The starting design is an antibody Fv modeled against a carrier domain-containing protein from Candidatus Paceibacterota.

Target sequence: MTAAAAILAQVSNTIAEITGNDIEEVVAEALFEDDLGMSELELEKVIRTLNKKLGINLQLETVLSEGIEDVGALAQMVAEETELG

Starting design: VH: DVQLQESGPSLVKPSQTLSLTCSVTGDSVSRGAWSWIRKFPGNRLEYMGFVLNEELIFYNPSLKSRISITRDTSKNQYYLDLNSVTTEDTATYYCANGNLSYWGQGTLVTVSA VL: DIVLTQSPATLSVTPGNSVSLSCRASQSVSSKLHWYQQKSHESPRLLIKYASTRVSGIPSRFSGSGSGTDFTLSINSVETEDFGMYFCQQSGELPWTFGGGTKLEIK

A model of the two together, with the target as the first chain:
Amino acid sequence: MTAAAAILAQVSNTIAEITGNDIEEVVAEALFEDDLGMSELELEKVIRTLNKKLGINLQLETVLSEGIEDVGALAQMVAEETELG
Amino acid sequence: DVQLQESGPSLVKPSQTLSLTCSVTGDSVSRGAWSWIRKFPGNRLEYMGFVLNEELIFYNPSLKSRISITRDTSKNQYYLDLNSVTTEDTATYYCANGNLSYWGQGTLVTVSA
Amino acid sequence: DIVLTQSPATLSVTPGNSVSLSCRASQSVSSKLHWYQQKSHESPRLLIKYASTRVSGIPSRFSGSGSGTDFTLSINSVETEDFGMYFCQQSGELPWTFGGGTKLEIK
């Protein structure tokens, strides 16, 4: 198990809370826009919420510039930001 | 500069709970993950686990039923509890940050009757 | 768990000579392999992260190489302050694991 897998549940729960998607839909492979109907504003809110919960400072601009488009990729980036890598 | 310092008893009797505190200065325990590692006699290192927040904690499966890692953000401390110790738990215990780049000085805990 | 096998267990060297320390992983850890020095009565000190990136403040005589399963720490022109234990550690899979160590001692 990677550190990103250990973080995935927190990321998925946060996405479900903000978007209203069922948690069963918020899987690692789920695409933010195409699968979850997630707006950029909702993604920004997810990032801000994760920053508060985990004490990190991830920026929306970094997420977008790195081409992060699915839940698992975000979880990996969050793992790196927490220095669990 | 981030500094970590372990504190707690140096001698614990078998079957008791080993309890250690890590005091952190220069960073907030609420930021990122915080780890415990131990080093056995004979130079074997074992990663014990981390706490990121109250809903995201990892324990090494070898210790899962006996280990607890918690934090107190108001005191800027995090803690290790290891239940039901035996002499095989005699080791030097280290606290460290999430990527193991900053370590405390270590504290030797001897488990002996 | 991923087993890290370090060799040799002990390496005797005259100061001024160069050495290489080996770490072999039981399965690929990509580049998530890190090197630590630990001297007597001290905590581990991170030297190299992610196989080859030297940590700020670590002398340039230390370098790391490798990926996948085979990794090497090189010390060019060993100094007397370098004697001690060296450990590799992987962060590719939880639980993170350490190698058994190589003791670098004066010949």

All structures and outcomes here are computed, so every effect on binding is a prediction, not a measurement. H: and L: mark the heavy and light chains, and target residues have no prefix. Numbering is sequential along each chain.

CDR-H2 lies against the target's helices at A6, I7, Q10, K53 and L54. CDR-H1 and CDR-H3 both reach E83, while H:A33, H:F50 and L:W96 gather around L84. The light chain also touches both ends of the target, M1 and G85. Each step is compared with the parent sequence, the best design up to that point.

## Step 1: H:S30→Y + H:L52→V

H:S30 in CDR-H1 grazes L54 and G55, and H:L52 in CDR-H2 packs against I7, L54 and T82. What happens when one grows and the other shrinks?

Result: Predicted affinity increases, and both changes are kept. H:Y30 rests on G55 and hydrogen-bonds to the K52 backbone, while H:V52 retains only L54. Elsewhere, H:A33 gains a backbone hydrogen bond with T82, and H:N97 bonds to E83. The interface may settle more closely, but neither change can be credited alone.

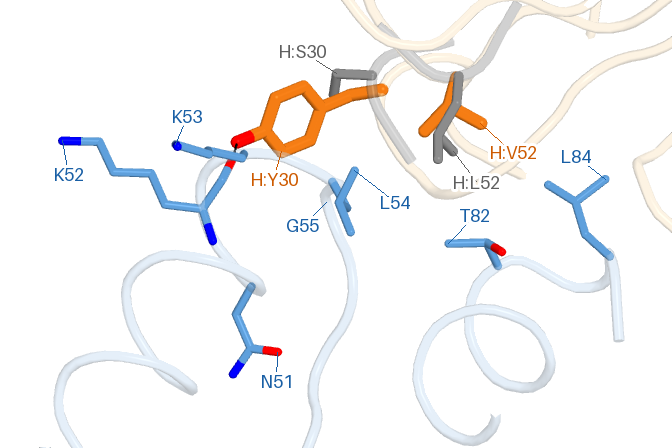
H:S30→Y + H:L52→V near K52, L54, G55 and T82, with old side chains gray, new ones orange and target residues blue. Dashes in these pictures mark polar contacts in a single prediction; the text counts only contacts that most of the models share.

## Step 2: H:G98→K

H:G98 in CDR-H3 makes only faint contact with E83 and L84. How does a lysine fare beside that glutamate?

Result: Predicted affinity decreases sharply, and no reliable pose emerges. Despite the complementary charge, the loop may need glycine's small size or backbone freedom.

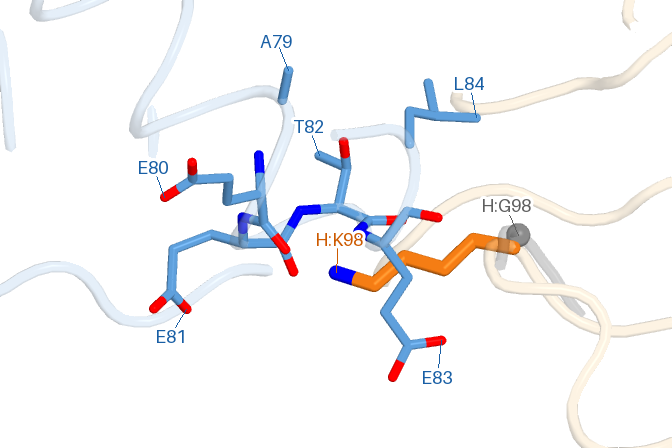
H:G98→K, overlaid on the parent pose near E83 and L84.

## Step 3: H:L56→M

H:L56 in CDR-H2 sits against I7 and Q10. Does the helix prefer branched leucine or flexible methionine?

Result: With methionine, predicted affinity decreases. It touches A6 and I7 but leaves Q10, and both H:F58 and L:E93 lose contact with M1. Leucine probably seats this edge of the interface better.

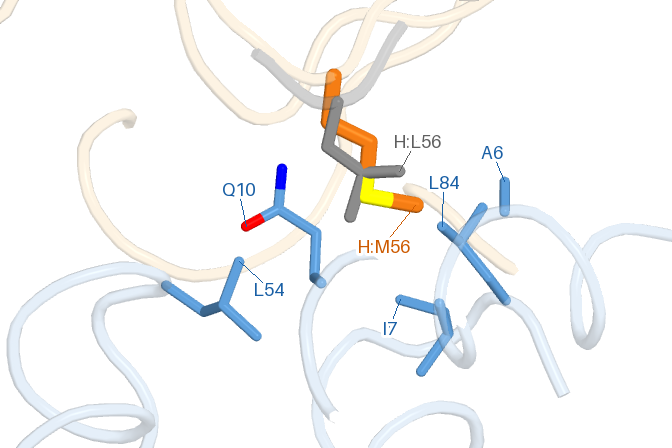
H:L56→M beside A6, I7 and Q10.

## Step 4: L:L94→V

L:L94 in CDR-L3 packs against M1, and their backbones share a hydrogen bond. What does a shorter hydrophobic side chain do?

Result: There is a large decrease in predicted affinity, and the complex cannot be placed with confidence. Valine branches closer to the backbone and may fit the target's N-terminus poorly.

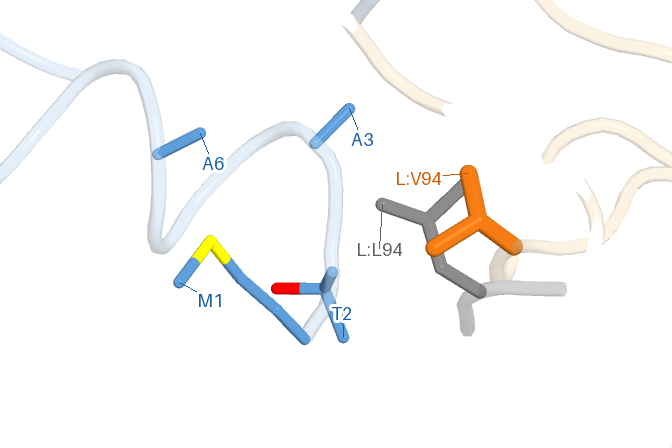
L:L94→V near M1 and T2.

## Step 5: H:G32→K

H:G32 in CDR-H1 forms a backbone hydrogen bond with L54. How does this glycine respond to becoming lysine?

Result: Predicted affinity increases, and H:K32 joins the parent sequence. Its backbone bonds to both L54 and G55, and it packs against T82 and E83, forming a salt bridge with the latter. H:R31 gives up its own bridge to E83, and the H:A33–T82 and H:N97–E83 bonds disappear. Tying two parts of the target together through one residue apparently outweighs those losses.

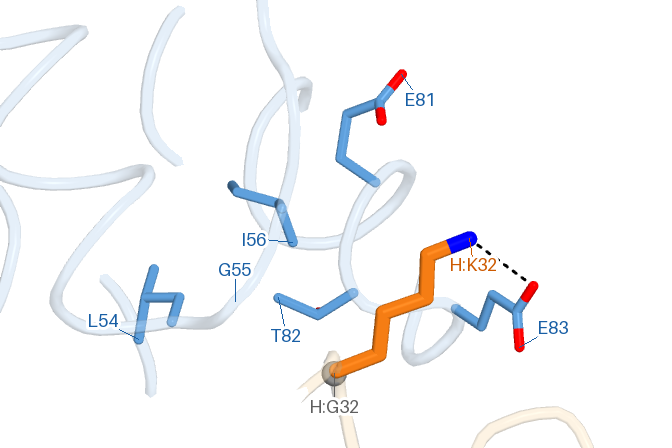
H:G32→K with L54, G55, T82 and E83.

## Step 6: H:R31→H + H:G98→R

H:R31 in CDR-H1 now only brushes L54 and G55, as H:G98 does E83 and L84. What follows from moving the arginine from one loop to the other?

Result: Predicted affinity decreases steeply, leaving no trustworthy pose. Step 2 makes H:R98 the likelier cause, although the pair cannot be separated here.

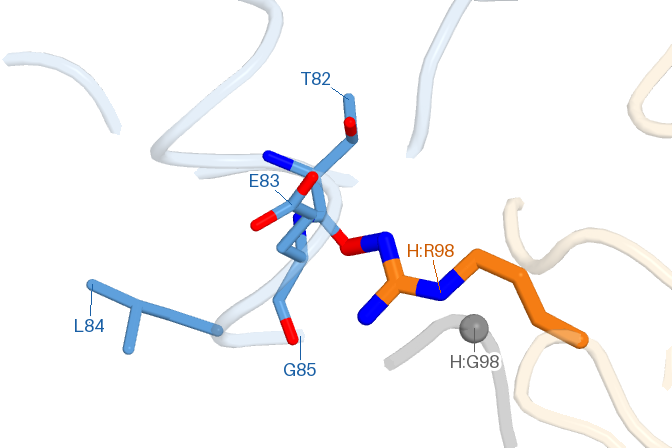
H:G98→R near E83, L84 and G85.

## Step 7: L:L94→M

L:L94 now packs against M1 and T2, with its backbone bond to M1 intact. How does a longer, unbranched side chain compare?

Result: The change decreases predicted affinity. L:M94 preserves the bond and packing with M1 but loses T2. Since shorter valine also does worse, leucine's shape seems to matter beyond its hydrophobicity.

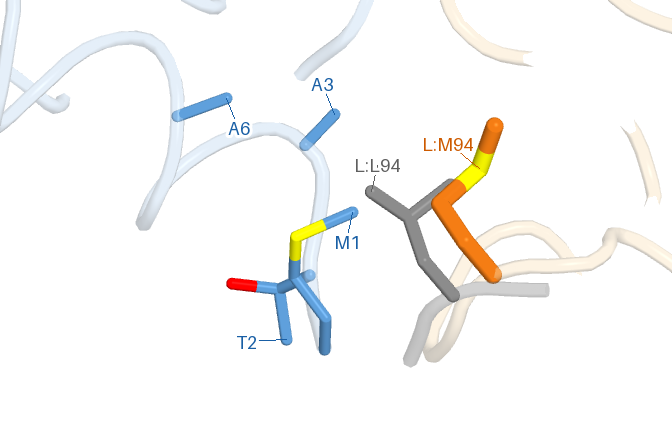
L:L94→M near M1 and T2.

## Step 8: H:N53→E

H:N53 in CDR-H2 hydrogen-bonds to the backbone of the target's K53. What is the effect of an acidic residue next to this lysine?

Result: A large decrease in predicted affinity comes with an uncertain pose. Asparagine can donate a hydrogen bond to a backbone carbonyl, whereas charged glutamate cannot, which may explain the loss.

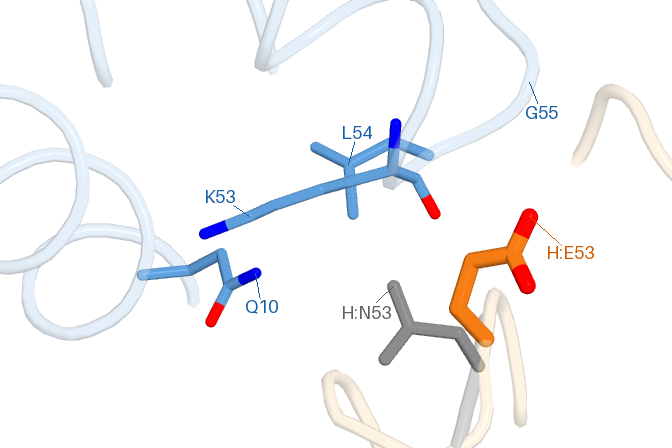
H:N53→E beside Q10, K53 and L54.

## Step 9: H:N99→R + L:E93→W

H:N99 in CDR-H3 packs against E83 and bonds to it backbone to backbone. L:E93 in CDR-L3 scarcely reaches M1. What do two larger side chains bring?

Result: Predicted affinity decreases, so neither is kept. H:R99 holds the E83 contacts and bonds to the E80 backbone, while L:W93 packs against M1 and T2. H:V52 reaches T82, and H:G98 and L:Y50 bond to G85, but the H:K32–G55 and L:K32–G85 bonds are lost. The added contacts may come at the cost of a shifted fit, and either change could be responsible.

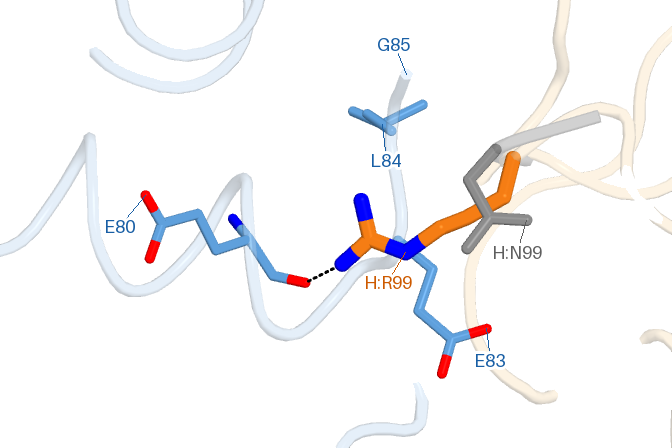
H:N99→R near E80, E83 and G85.

## Step 10: H:F50→W

H:F50 in CDR-H2 packs against L84. How does a larger aromatic ring fare?

Result: Tryptophan increases predicted affinity and is carried forward. It keeps L84 and also reaches A6, probably filling nonpolar space between the target's first helix and its tail.

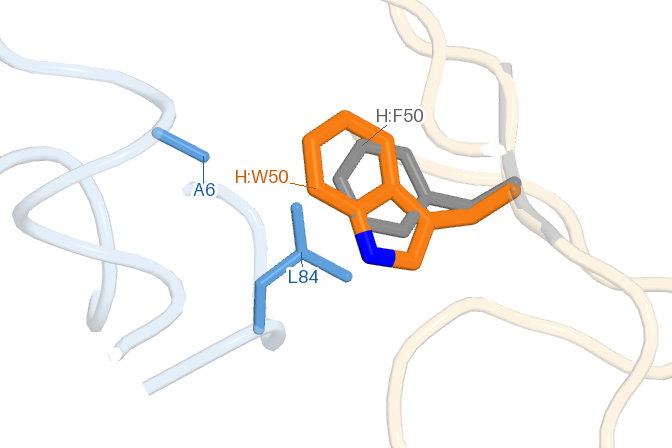
H:F50→W with A6 and L84.

## Step 11: H:R31→F

H:R31 lies against G55. What happens when a hydrophobic ring takes its place?

Result: Predicted affinity decreases. H:F31 still touches G55, and H:A33 regains its backbone bond with T82, so the contacts do not explain the outcome. A polar residue may suit this position better.

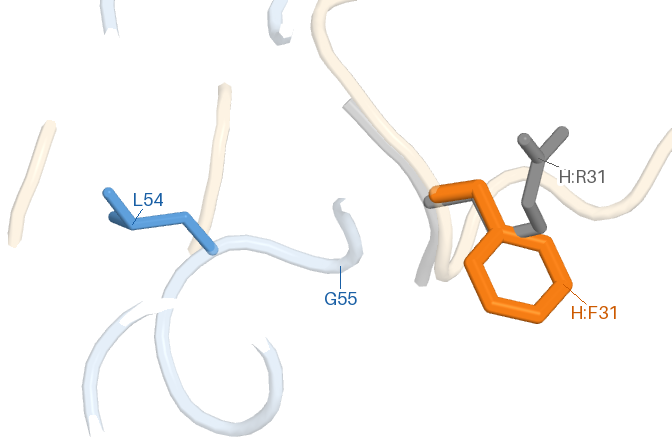
H:R31→F beside L54 and G55.

## Step 12: L:L94→V

L:L94 now packs against T2 and keeps its backbone bond with M1. How does valine do with H:K32 and H:W50 present?

Result: Once again, predicted affinity decreases sharply. This time there is a pose, in which L:V94 bonds to and packs against M1 but misses T2. That supports a role for leucine's shape, though it hardly explains so large an effect.

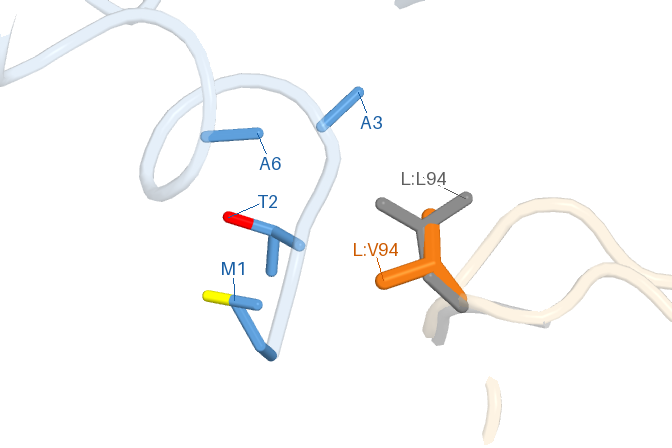
L:L94→V near M1, T2 and A3.

## Step 13: H:R31→H

H:R31 still rests on G55. What does histidine do on its own?

Result: Predicted affinity is essentially unchanged, and the parent sequence keeps arginine. H:H31 makes the same G55 contact, consistent with a site that accepts polar side chains of different shapes. This points further toward H:R98 as the problem in step 6.

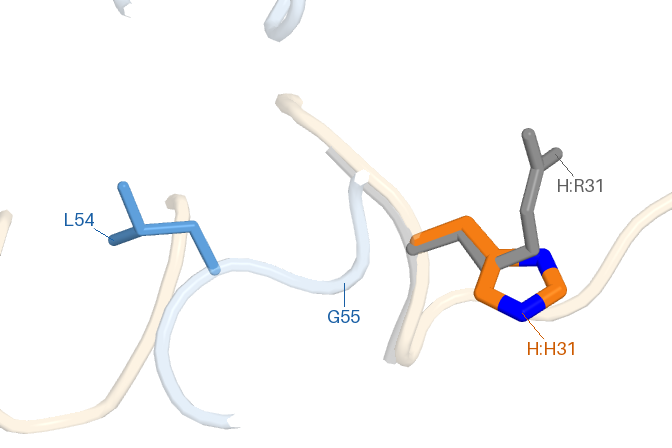
H:R31→H beside L54 and G55.

## Step 14: H:N53→W + L:L94→T

H:N53 bonds to the K53 backbone, while L:L94 bonds to M1 and packs against T2. How do a bulky ring and a small polar side chain perform in their places?

Result: Predicted affinity decreases greatly, and no dependable pose is found. Tryptophan may crowd the K53 backbone, and threonine shares valine's early branching. Either or both could be at fault.

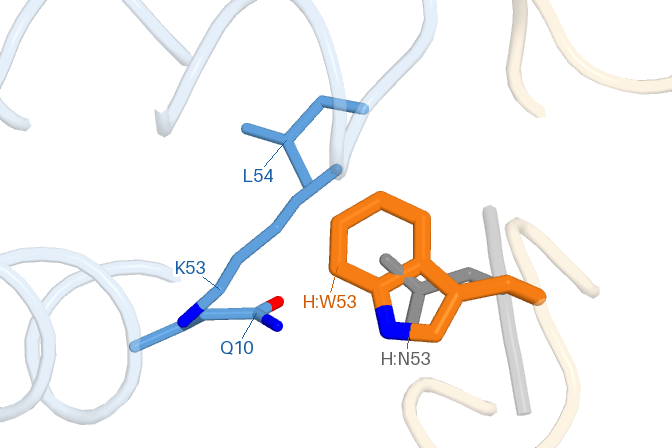
H:N53→W, overlaid on the parent pose near Q10, K53 and L54.

## Step 15: H:N99→K

H:N99 packs against E83 and shares a backbone bond with it. What does lysine contribute here?

Result: The outcome is a large decrease in predicted affinity. H:K99 keeps the same contacts, which leaves the loss unexplained. Like arginine in step 9, it forms no salt bridge with E83, so its charge may go uncompensated.

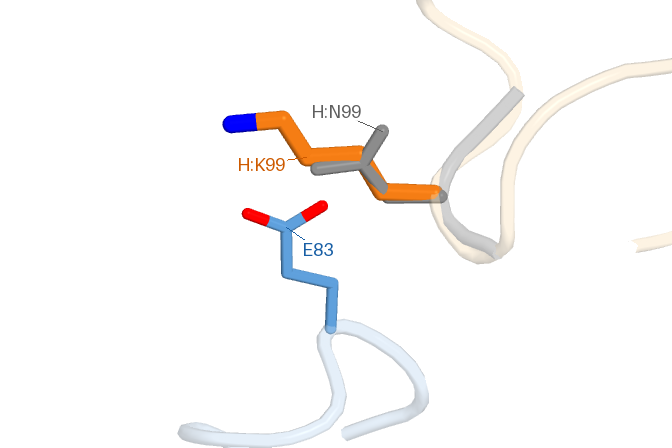
H:N99→K beside E83.

## The final design

The best design comes from step 10 and carries H:S30→Y + H:G32→K + H:F50→W + H:L52→V. Its predicted affinity is far higher than that of the start, and its interface is modeled with confidence.

Final design: VH: DVQLQESGPSLVKPSQTLSLTCSVTGDSVYRKAWSWIRKFPGNRLEYMGWVVNEELIFYNPSLKSRISITRDTSKNQYYLDLNSVTTEDTATYYCANGNLSYWGQGTLVTVSA VL: DIVLTQSPATLSVTPGNSVSLSCRASQSVSSKLHWYQQKSHESPRLLIKYASTRVSGIPSRFSGSGSGTDFTLSINSVETEDFGMYFCQQSGELPWTFGGGTKLEIK

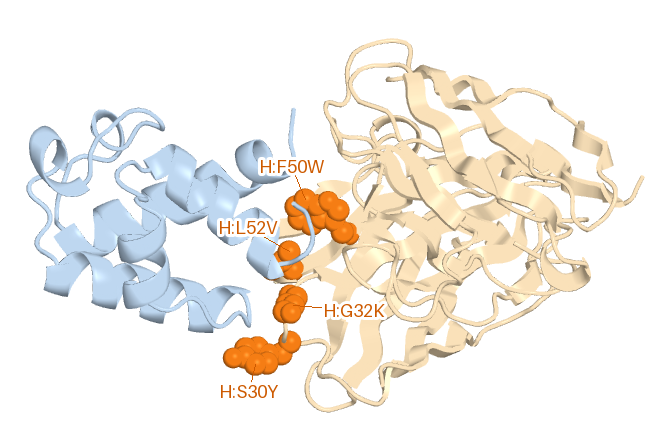
The whole final complex, with the target pale blue, the binder pale orange and side chains that differ from the start as orange spheres.

## What this target wants

The predictions favor nonpolar packing around L84 and the first helix. The large ring of H:W50 spans A6 and L84, H:A33 and L:W96 flank L84, and H:L56 covers I7. At the N-terminus, they favor leucine at L:94, bonded to M1 and resting on T2.

Around L54 and G55, the favored arrangement includes H:Y30 and H:V52, tested only as a pair, and a polar arginine or histidine at H:31. H:N53 supplies a neutral hydrogen-bond donor for the K53 backbone. Lysine at H:32 links L54 and G55 to E83, while H:N99 and L:K32 hold the tail's backbone at E83 and G85.

Placement of charge matters, and the predictions favor leaving H:G98 and H:N99 in place over making them basic, even with E83 nearby. They also argue against glutamate at H:53, phenylalanine at H:31, methionine at H:56 or L:94, and especially valine at L:94.